# Side-chain changes in a minibinder for Ribonuclease P protein component 2

The target was Ribonuclease P protein component 2 from Altarchaeum.

Target sequence: MKLPPGIRERKRYIIFKVISELNCNKKFSKEEILRGCLYTVHSFLGDREMSDANIYLTDWNQDFGIGILKTSHKTKDSVIVALSLLSSINRKEISVIPLNTTGTIKKAKEISRIAITDIKPQKPKAKFNISENDF

Starting binder: SDEEDEELEQLIKLIKSAAKIFKEVLKSFAKKGSKKYRKVVRIARKQLKRLYKLEKKYEKRAKENNQ

A model of the two together, with the target as the first chain:
């Protein structure tokens, strides 16, 4: 199969959440997440498909465990499956949850920000601290 | 407590999101019954099962803190 002139490989962005086990306060660096992603994607796809995947971790919010992984449109579904297999980073048990996919980084960043807002763990405790400390 | 109830609700939303994404991924694998399709189904079930086990731990913690 030959690509017509001017056609480019289309990119896909996978927005995902990383959940640690209960009572684990470990936050993971962008590098740790990328290494885990590369390991599991390579393990699942094998050498041939890995060369087409073009994996890149474009964004990582360490505080909320939400990231954006770039891949190609041809490998997107396989990469989603591979990410779901990732179960530990530095011997800490985790789960990776795909949230959405997009064709542009701009839309992926918008979805990532919405996901962060939706999963913030607490309401502000305005009743005891915030107004006293506004100065 | 309200904080643990919110964490549990968020986890349930994440489980539903994962299930939706896997359903869409399965549609892109064209041949039901193929070896690749069956492998993807096993992986999806395993991951959802892990998430449901985590959900049960959150429920237990929420009950303990409400007593």
């Amino acid at each position: 199969m030959k690509l017509p002139p001017g056609i480019r490989e289309r990119k896909r962005y996978i927005i995902f959440k990383v959940i640690s086990e209960l009572n684990c306060n470990k936050k993971f660096s962008k590098e740790e997440i990328l290494r885990g992603c590369l390991y599991t994607v390579h393990s699942f796809l094998g050498d041939r498909e890995m060369s087409d995947a073009n994996i890149y971790l474009t964004d990582w919010n360490q505080d909320f465990g939400i990231g954006i992984l770039k891949t190609s449109h041809k490998t997107k579904d396989s990469v989603i499956v591979a990410l779901s297999l990732l179960s530990s980073i530095n011997r800490k048990e985790i789960s990776v949850i795909p949230l959405n996919t997009t064709g542009t980084i701009k839309k992926a960043k918008e979805i990532s920000r919405i996901a962060i807002t939706d999963i913030k763990p607490q309401k502000p405790k305005a009743k005891f601290n915030i107004s006293e400390n506004d100065f | 407590s309200d904080e643990e109830d919110e964490e549990l609700e968020q986890l349930i939303k994440l489980i539903k999101s994962a299930a939706k994404i896997f359903k869409e991924v399965l549609k892109s694998f064209a041949k039901k019954g193929s070896k690749k399709y069956r492998k993807v189904v096993r992986i999806a079930r395993k991951q959802l099962k892990r998430l449901y086990k985590l959900e049960k731990k959150y429920e237990k913690r929420a009950k303990e803190n409400n007593q």

Nothing was measured in a lab: every structure and effect came from a model's predictions.

## 1. Y58W

Y58W, in the binder's second helix, made binding more likely by the model and became the reference, the design on which further changes were built. Tyr58 had rested against target Leu22, whereas the larger tryptophan only grazed target Ser20 and Leu22. Binder Ala18 gained packing with target Pro98, so the benefit may have been indirect.

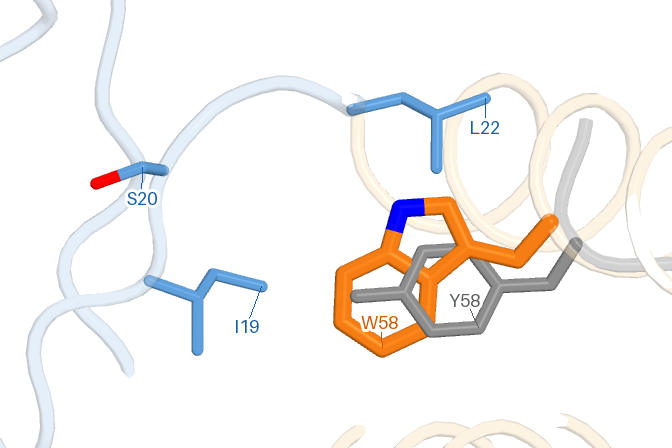
Y58W, with the old side chain gray, the new one orange, and target Ile19, Ser20 and Leu22 blue. Dashes in these pictures mark polar contacts in a single prediction; a bond that most other predictions lack is treated as absent in the text.

## 2. V25I and K57L

With V25I and K57L, the model judged binding far less likely. In the first helix, Val25 had sat against target Asp77 and Ile80; the binder moved, leaving isoleucine just brushing target Ser84. In the second, Leu57 met target Leu22 but could not replace lysine's salt bridge to target Glu21. Either change could have been responsible.

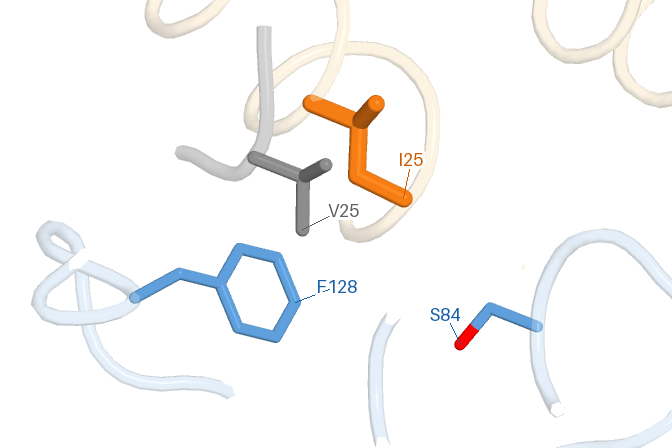
V25I near target Ser84 and Phe128, with the old binder overlaid on the new pose.

## 3. S28H and Q47L

S28H with Q47L was less likely to bind, by the model. Binder Ser28 had hydrogen-bonded to target Asp77, and binder Gln47 to the backbone of target Val96. Both replacements made only glancing contacts, and leucine's side chain cannot hydrogen-bond. Losing a polar anchor on each helix plausibly explained the decline.

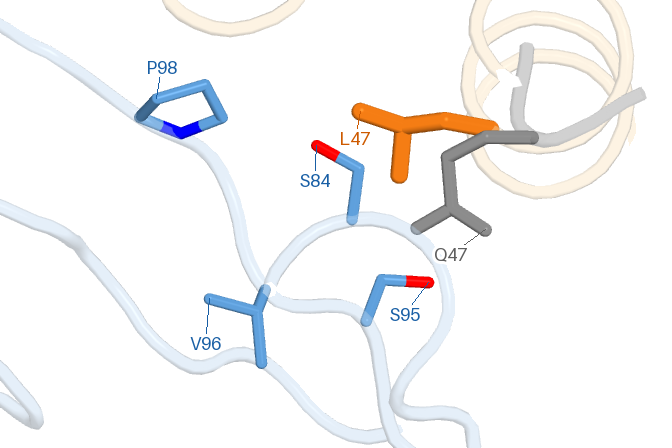
Q47L beside target Ser84, Ser95, Val96 and Pro98.

## 4. E7Q and R50E

E7Q and R50E raised the modelled likelihood of binding, and both joined the reference. Binder position 7, early in the first helix, had no lasting contact before or after. Glu50, in the second, gave up arginine's hydrogen bonds to target Ser95 and the Ile94 backbone, while binder Trp58 gained packing with target Ile19. These contacts did not clearly explain the gain.

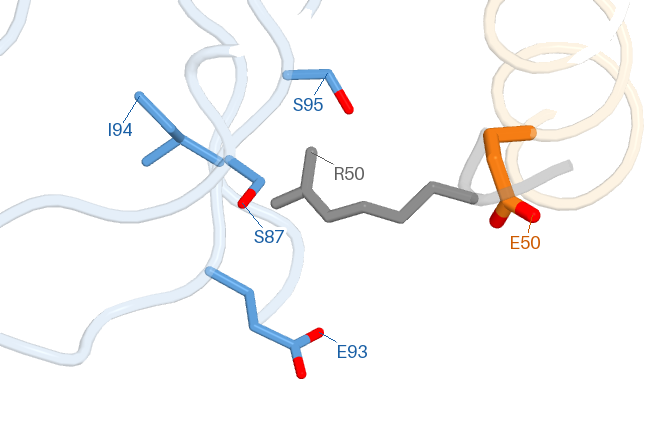
R50E near target Ser87, Glu93, Ile94 and Ser95.

## 5. E6A and V25I

The model found the design with E6A and V25I far less likely to bind. Ala6 lost glutamate's faint contact with target Lys120 and Pro121, while Ile25 kept valine's partners. The binder shifted, separating its Leu14 and Leu51 from target Ile97 and its Phe29 from target Ser78. Both trials containing V25I fared badly, hinting at limited room, though it was never tested alone.

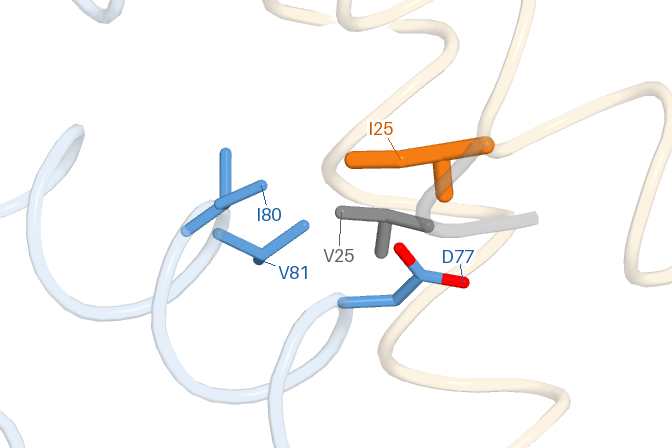
V25I beside target Asp77, Ile80 and Val81, with the old binder overlaid on the new pose.

## 6. D2K

D2K made predicted binding far less likely. Neither residue held a contact from this spot near the binder's amino terminus, yet the pose moved and the same packing on target Ile97 and Ser78 disappeared. Aspartate often stabilizes the start of a helix, so reversing its charge may have acted through the binder's own structure.

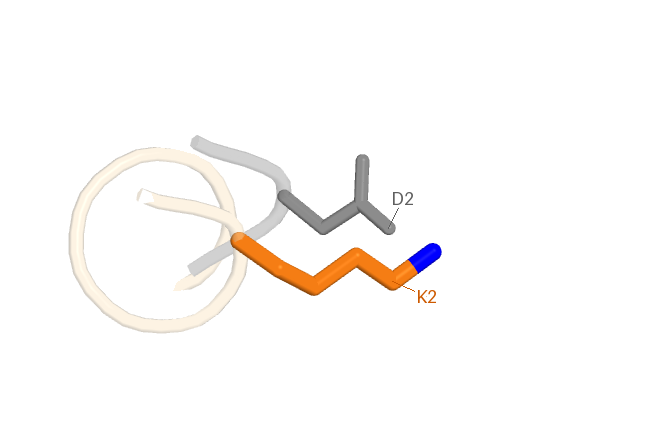
D2K, with the old binder overlaid on the new pose and no target residue near enough to draw.

## 7. E6R and E9R

Together, E6R and E9R left the design far less likely to bind, by the model. Arg6 skimmed the target from Ile119 to Gln122, and position 9 still had no stable partner. The binder shifted, gaining a salt bridge from its Lys13 to target Asp118 but again losing packing on target Ile97 and Ser78. Added positive charge may have suited this lysine-rich target stretch poorly.

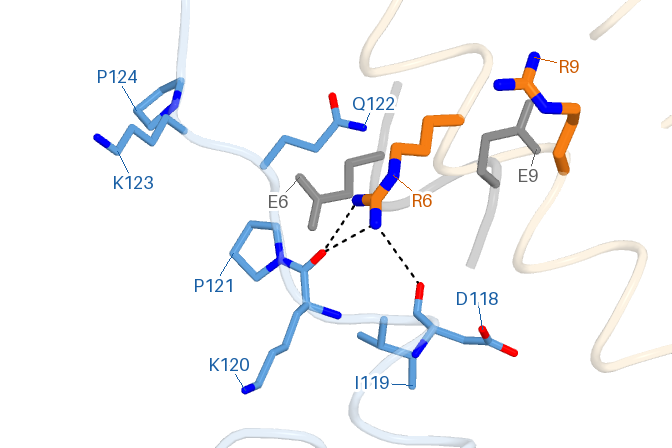
E6R and E9R alongside target residues Asp118 through Pro124.

## 8. K23F and Y52H

Binding was far less likely in the model after K23F and Y52H. These positions, one on each helix, made no persistent target contact before or after, so the contacts offered no explanation.

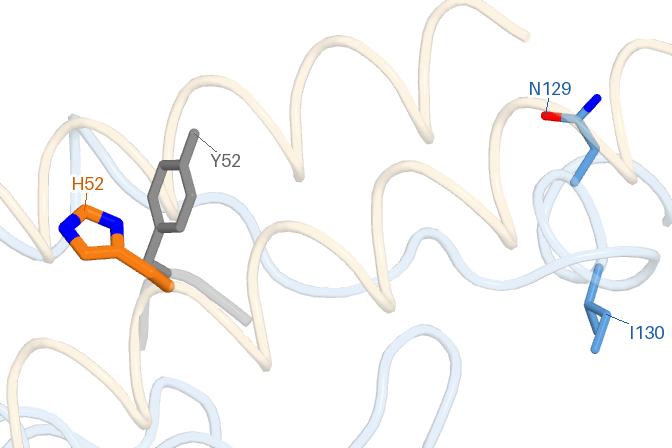
Y52H near target Asn129 and Ile130.

## 9. L14A

L14A sharply lowered the predicted likelihood of binding. From the first helix, Leu14 had nestled against Lys17, Ile97 and Leu99 on the target's strands. Alanine scarcely reached the latter two, the pose changed, and binder Lys57 lost its salt bridge. This isolated change suggested that the patch needed a sizeable hydrophobic side chain.

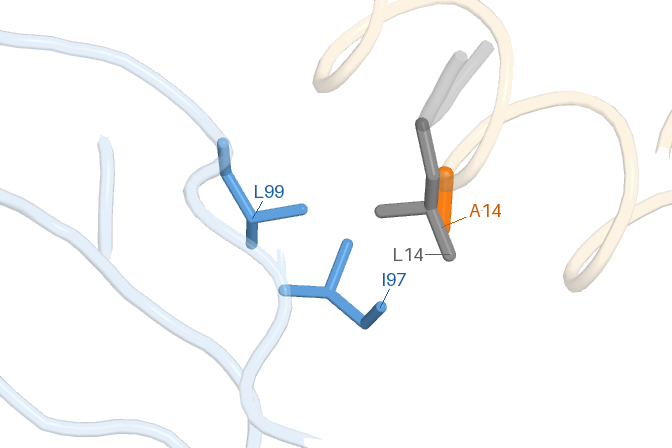
L14A beside target Ile97 and Leu99, with the old binder overlaid on the new pose.

## 10. E6R and Q10D

The pairing of E6R and Q10D was far less likely to bind, according to the model. Arg6 put positive charge near target Lys120, and the shorter Asp10 lost glutamine's packing on target Ile119. Repulsion, lost packing or both may have caused the accompanying shift, which again cost contacts with target Ile97 and Ser78.

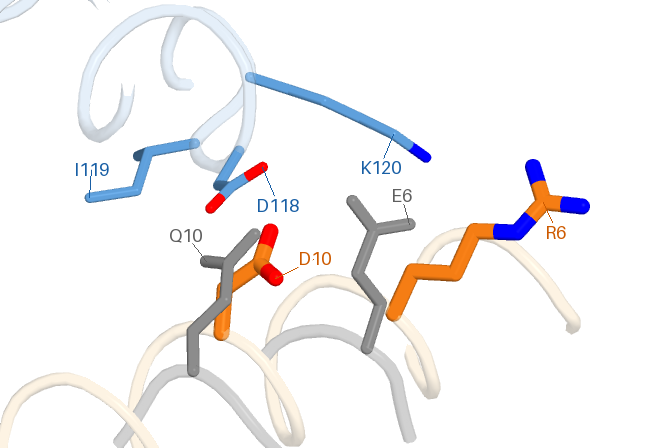
Q10D and E6R near target Asp118, Ile119 and Lys120, with the old binder overlaid on the new pose.

## 11. E9T and E50R

E9T and E50R made the design more likely to bind, by the model, and both entered the reference. The restored Arg50 recovered its hydrogen bonds and formed a salt bridge with target Glu93, an acidic neighbor chemically better matched to arginine than glutamate. Thr9, like its predecessor, had no regular partner, but nearby binder Glu4 and Gln7 now hydrogen-bonded to target Asn23. The two changes' contributions could not be separated.

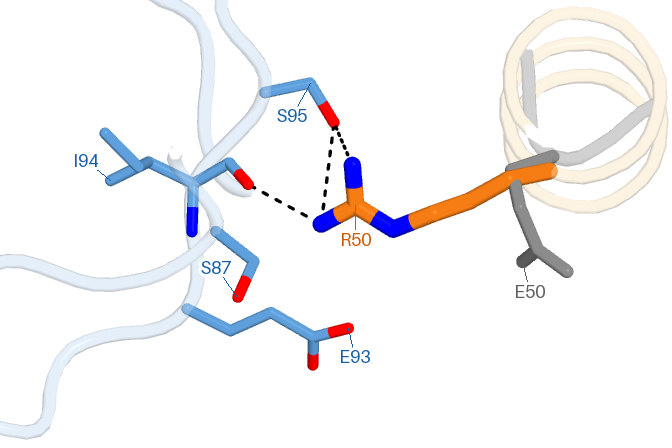
E50R near target Ser87, Glu93, Ile94 and Ser95.

## 12. I12M and L26F

The model rated binding less likely with I12M and L26F. Neither first-helix position engaged the target consistently, before or after. Binder Phe22 gained packing, but binder Glu4 lost hold of target Leu22 and Asn23, suggesting an indirect cost at the start of the helix.

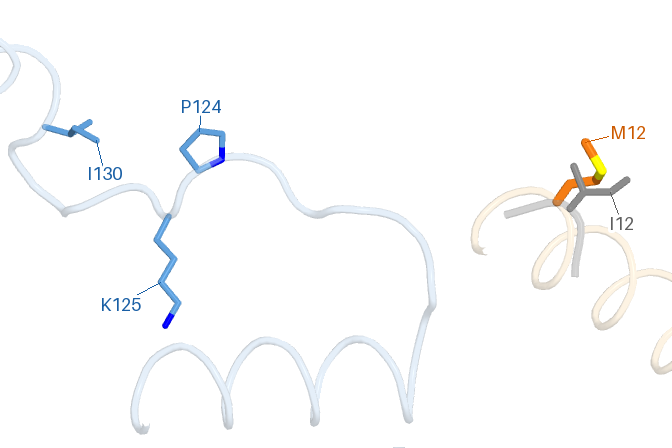
I12M near target Pro124, Lys125 and Ile130.

## 13. Q47H and R61A

Q47H and R61A, both in the second helix, made modelled binding far less likely. His47 kept glutamine's packing on target Ser84 and added hydrogen bonds to the backbone of target Ser84 and Val96. Ala61, like arginine, only brushed target Leu22. Losses elsewhere may have outweighed the new bonds: binder Lys57 released target Glu21, and binder Gln7 the backbone of target Asn23.

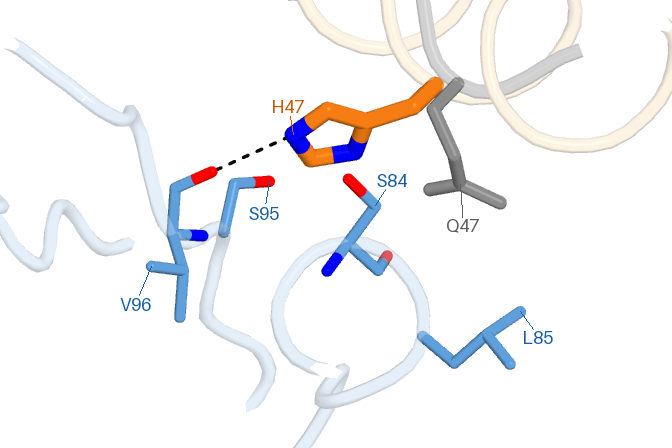
Q47H beside target Ser84, Leu85, Ser95 and Val96.

## 14. K23G and Q47H

With K23G and Q47H, the design was less likely to bind, by the model. His47 made the same backbone bonds, but binder Arg50 lost its salt bridge. Position 23 still lacked a firm contact, although glycine can destabilize a helix. Histidine had now accompanied two setbacks without being isolated as their cause.

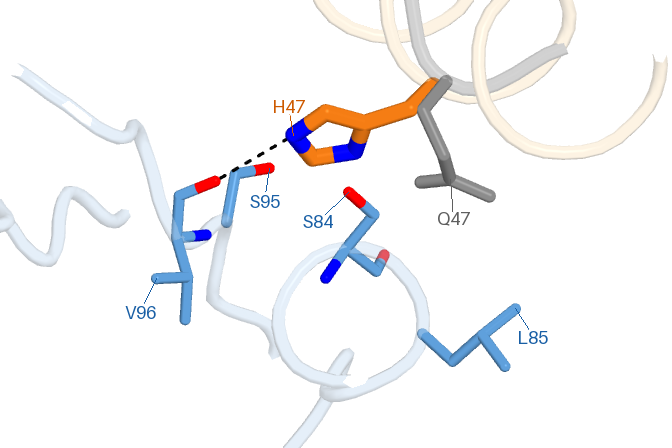
Q47H with target Ser84, Leu85, Ser95 and Val96.

## 15. E4L and T9R

E4L and T9R reduced the predicted likelihood of binding. Binder Glu4 had lain against target Leu22 and Asn23 and hydrogen-bonded to the latter; leucine kept none of this. Arg9 found no stable partner, and binder Gln7 also lost its bonds to target Asn23, suggesting that a small polar network had come apart.

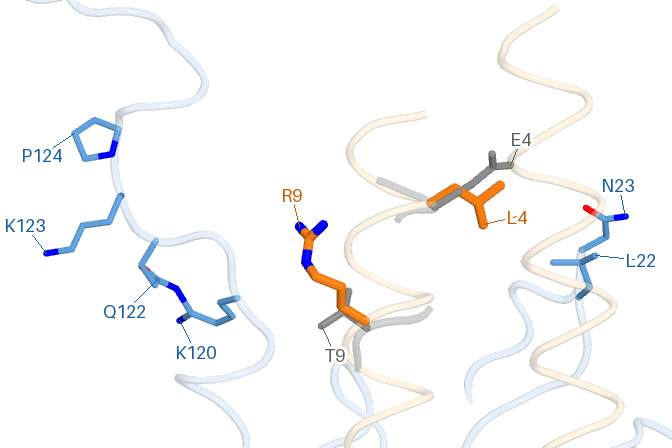
E4L and T9R with target Leu22, Asn23, Lys120 and Gln122 through Pro124.

## 16. E4L

E4L alone was less likely to bind than the reference, by the model. Leucine preserved packing on target Leu22 but could not hydrogen-bond to target Asn23, and binder Gln7 lost its bond to that residue's backbone. E4L was thus unfavorable even without T9R, probably because this site called for a polar group.

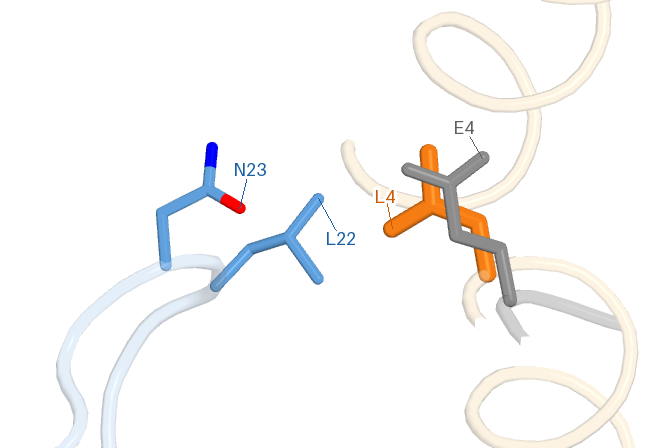
E4L beside target Leu22 and Asn23.

## The final design and what the target wants

The best design came from trial 11 and carried E7Q, E9T and Y58W, with Arg50 restored. By the model, it was far more likely to bind than the start, and its interface was predicted with confidence.

Final binder: SDEEDEQLTQLIKLIKSAAKIFKEVLKSFAKKGSKKYRKVVRIARKQLKRLYKLEKKWEKRAKENNQ

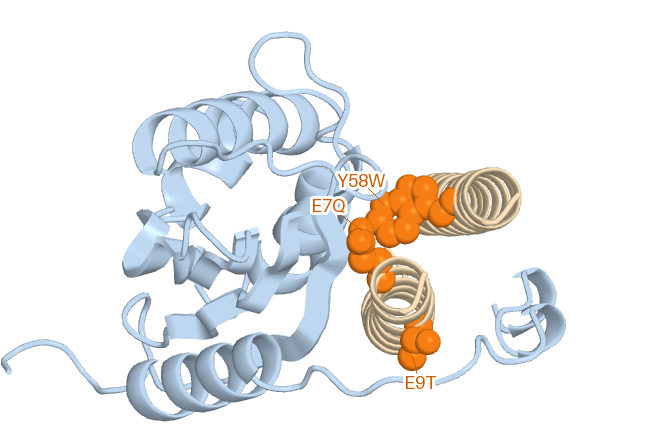
The final complex, with the target pale blue, the binder pale orange and side chains differing from the start as orange spheres.

The predictions favored a hydrophobic center. Binder Leu14 and Leu51 covered target Ile97, binder Ile21 and Val25 met target Ile80, and binder Val40 and Ile43 met target Val81. Of these, only Leu14 was tested alone, and its bulk appeared important. Near target Leu22, tryptophan was preferred to tyrosine at binder position 58.

Around that center, the favored design had matched polar partners: binder Glu4 and Gln7 for target Asn23, binder Ser28 for target Asp77, and the binder's positive Lys36, Arg50 and Lys57 for target Glu49, Glu93 and Glu21, respectively.

The predictions argued against alanine at binder position 14, leucine at 4 and lysine at 2. Less certainly, because the changes came in pairs, they disfavored enlarging binder Val25, replacing binder Gln47, or placing arginine near target Lys120.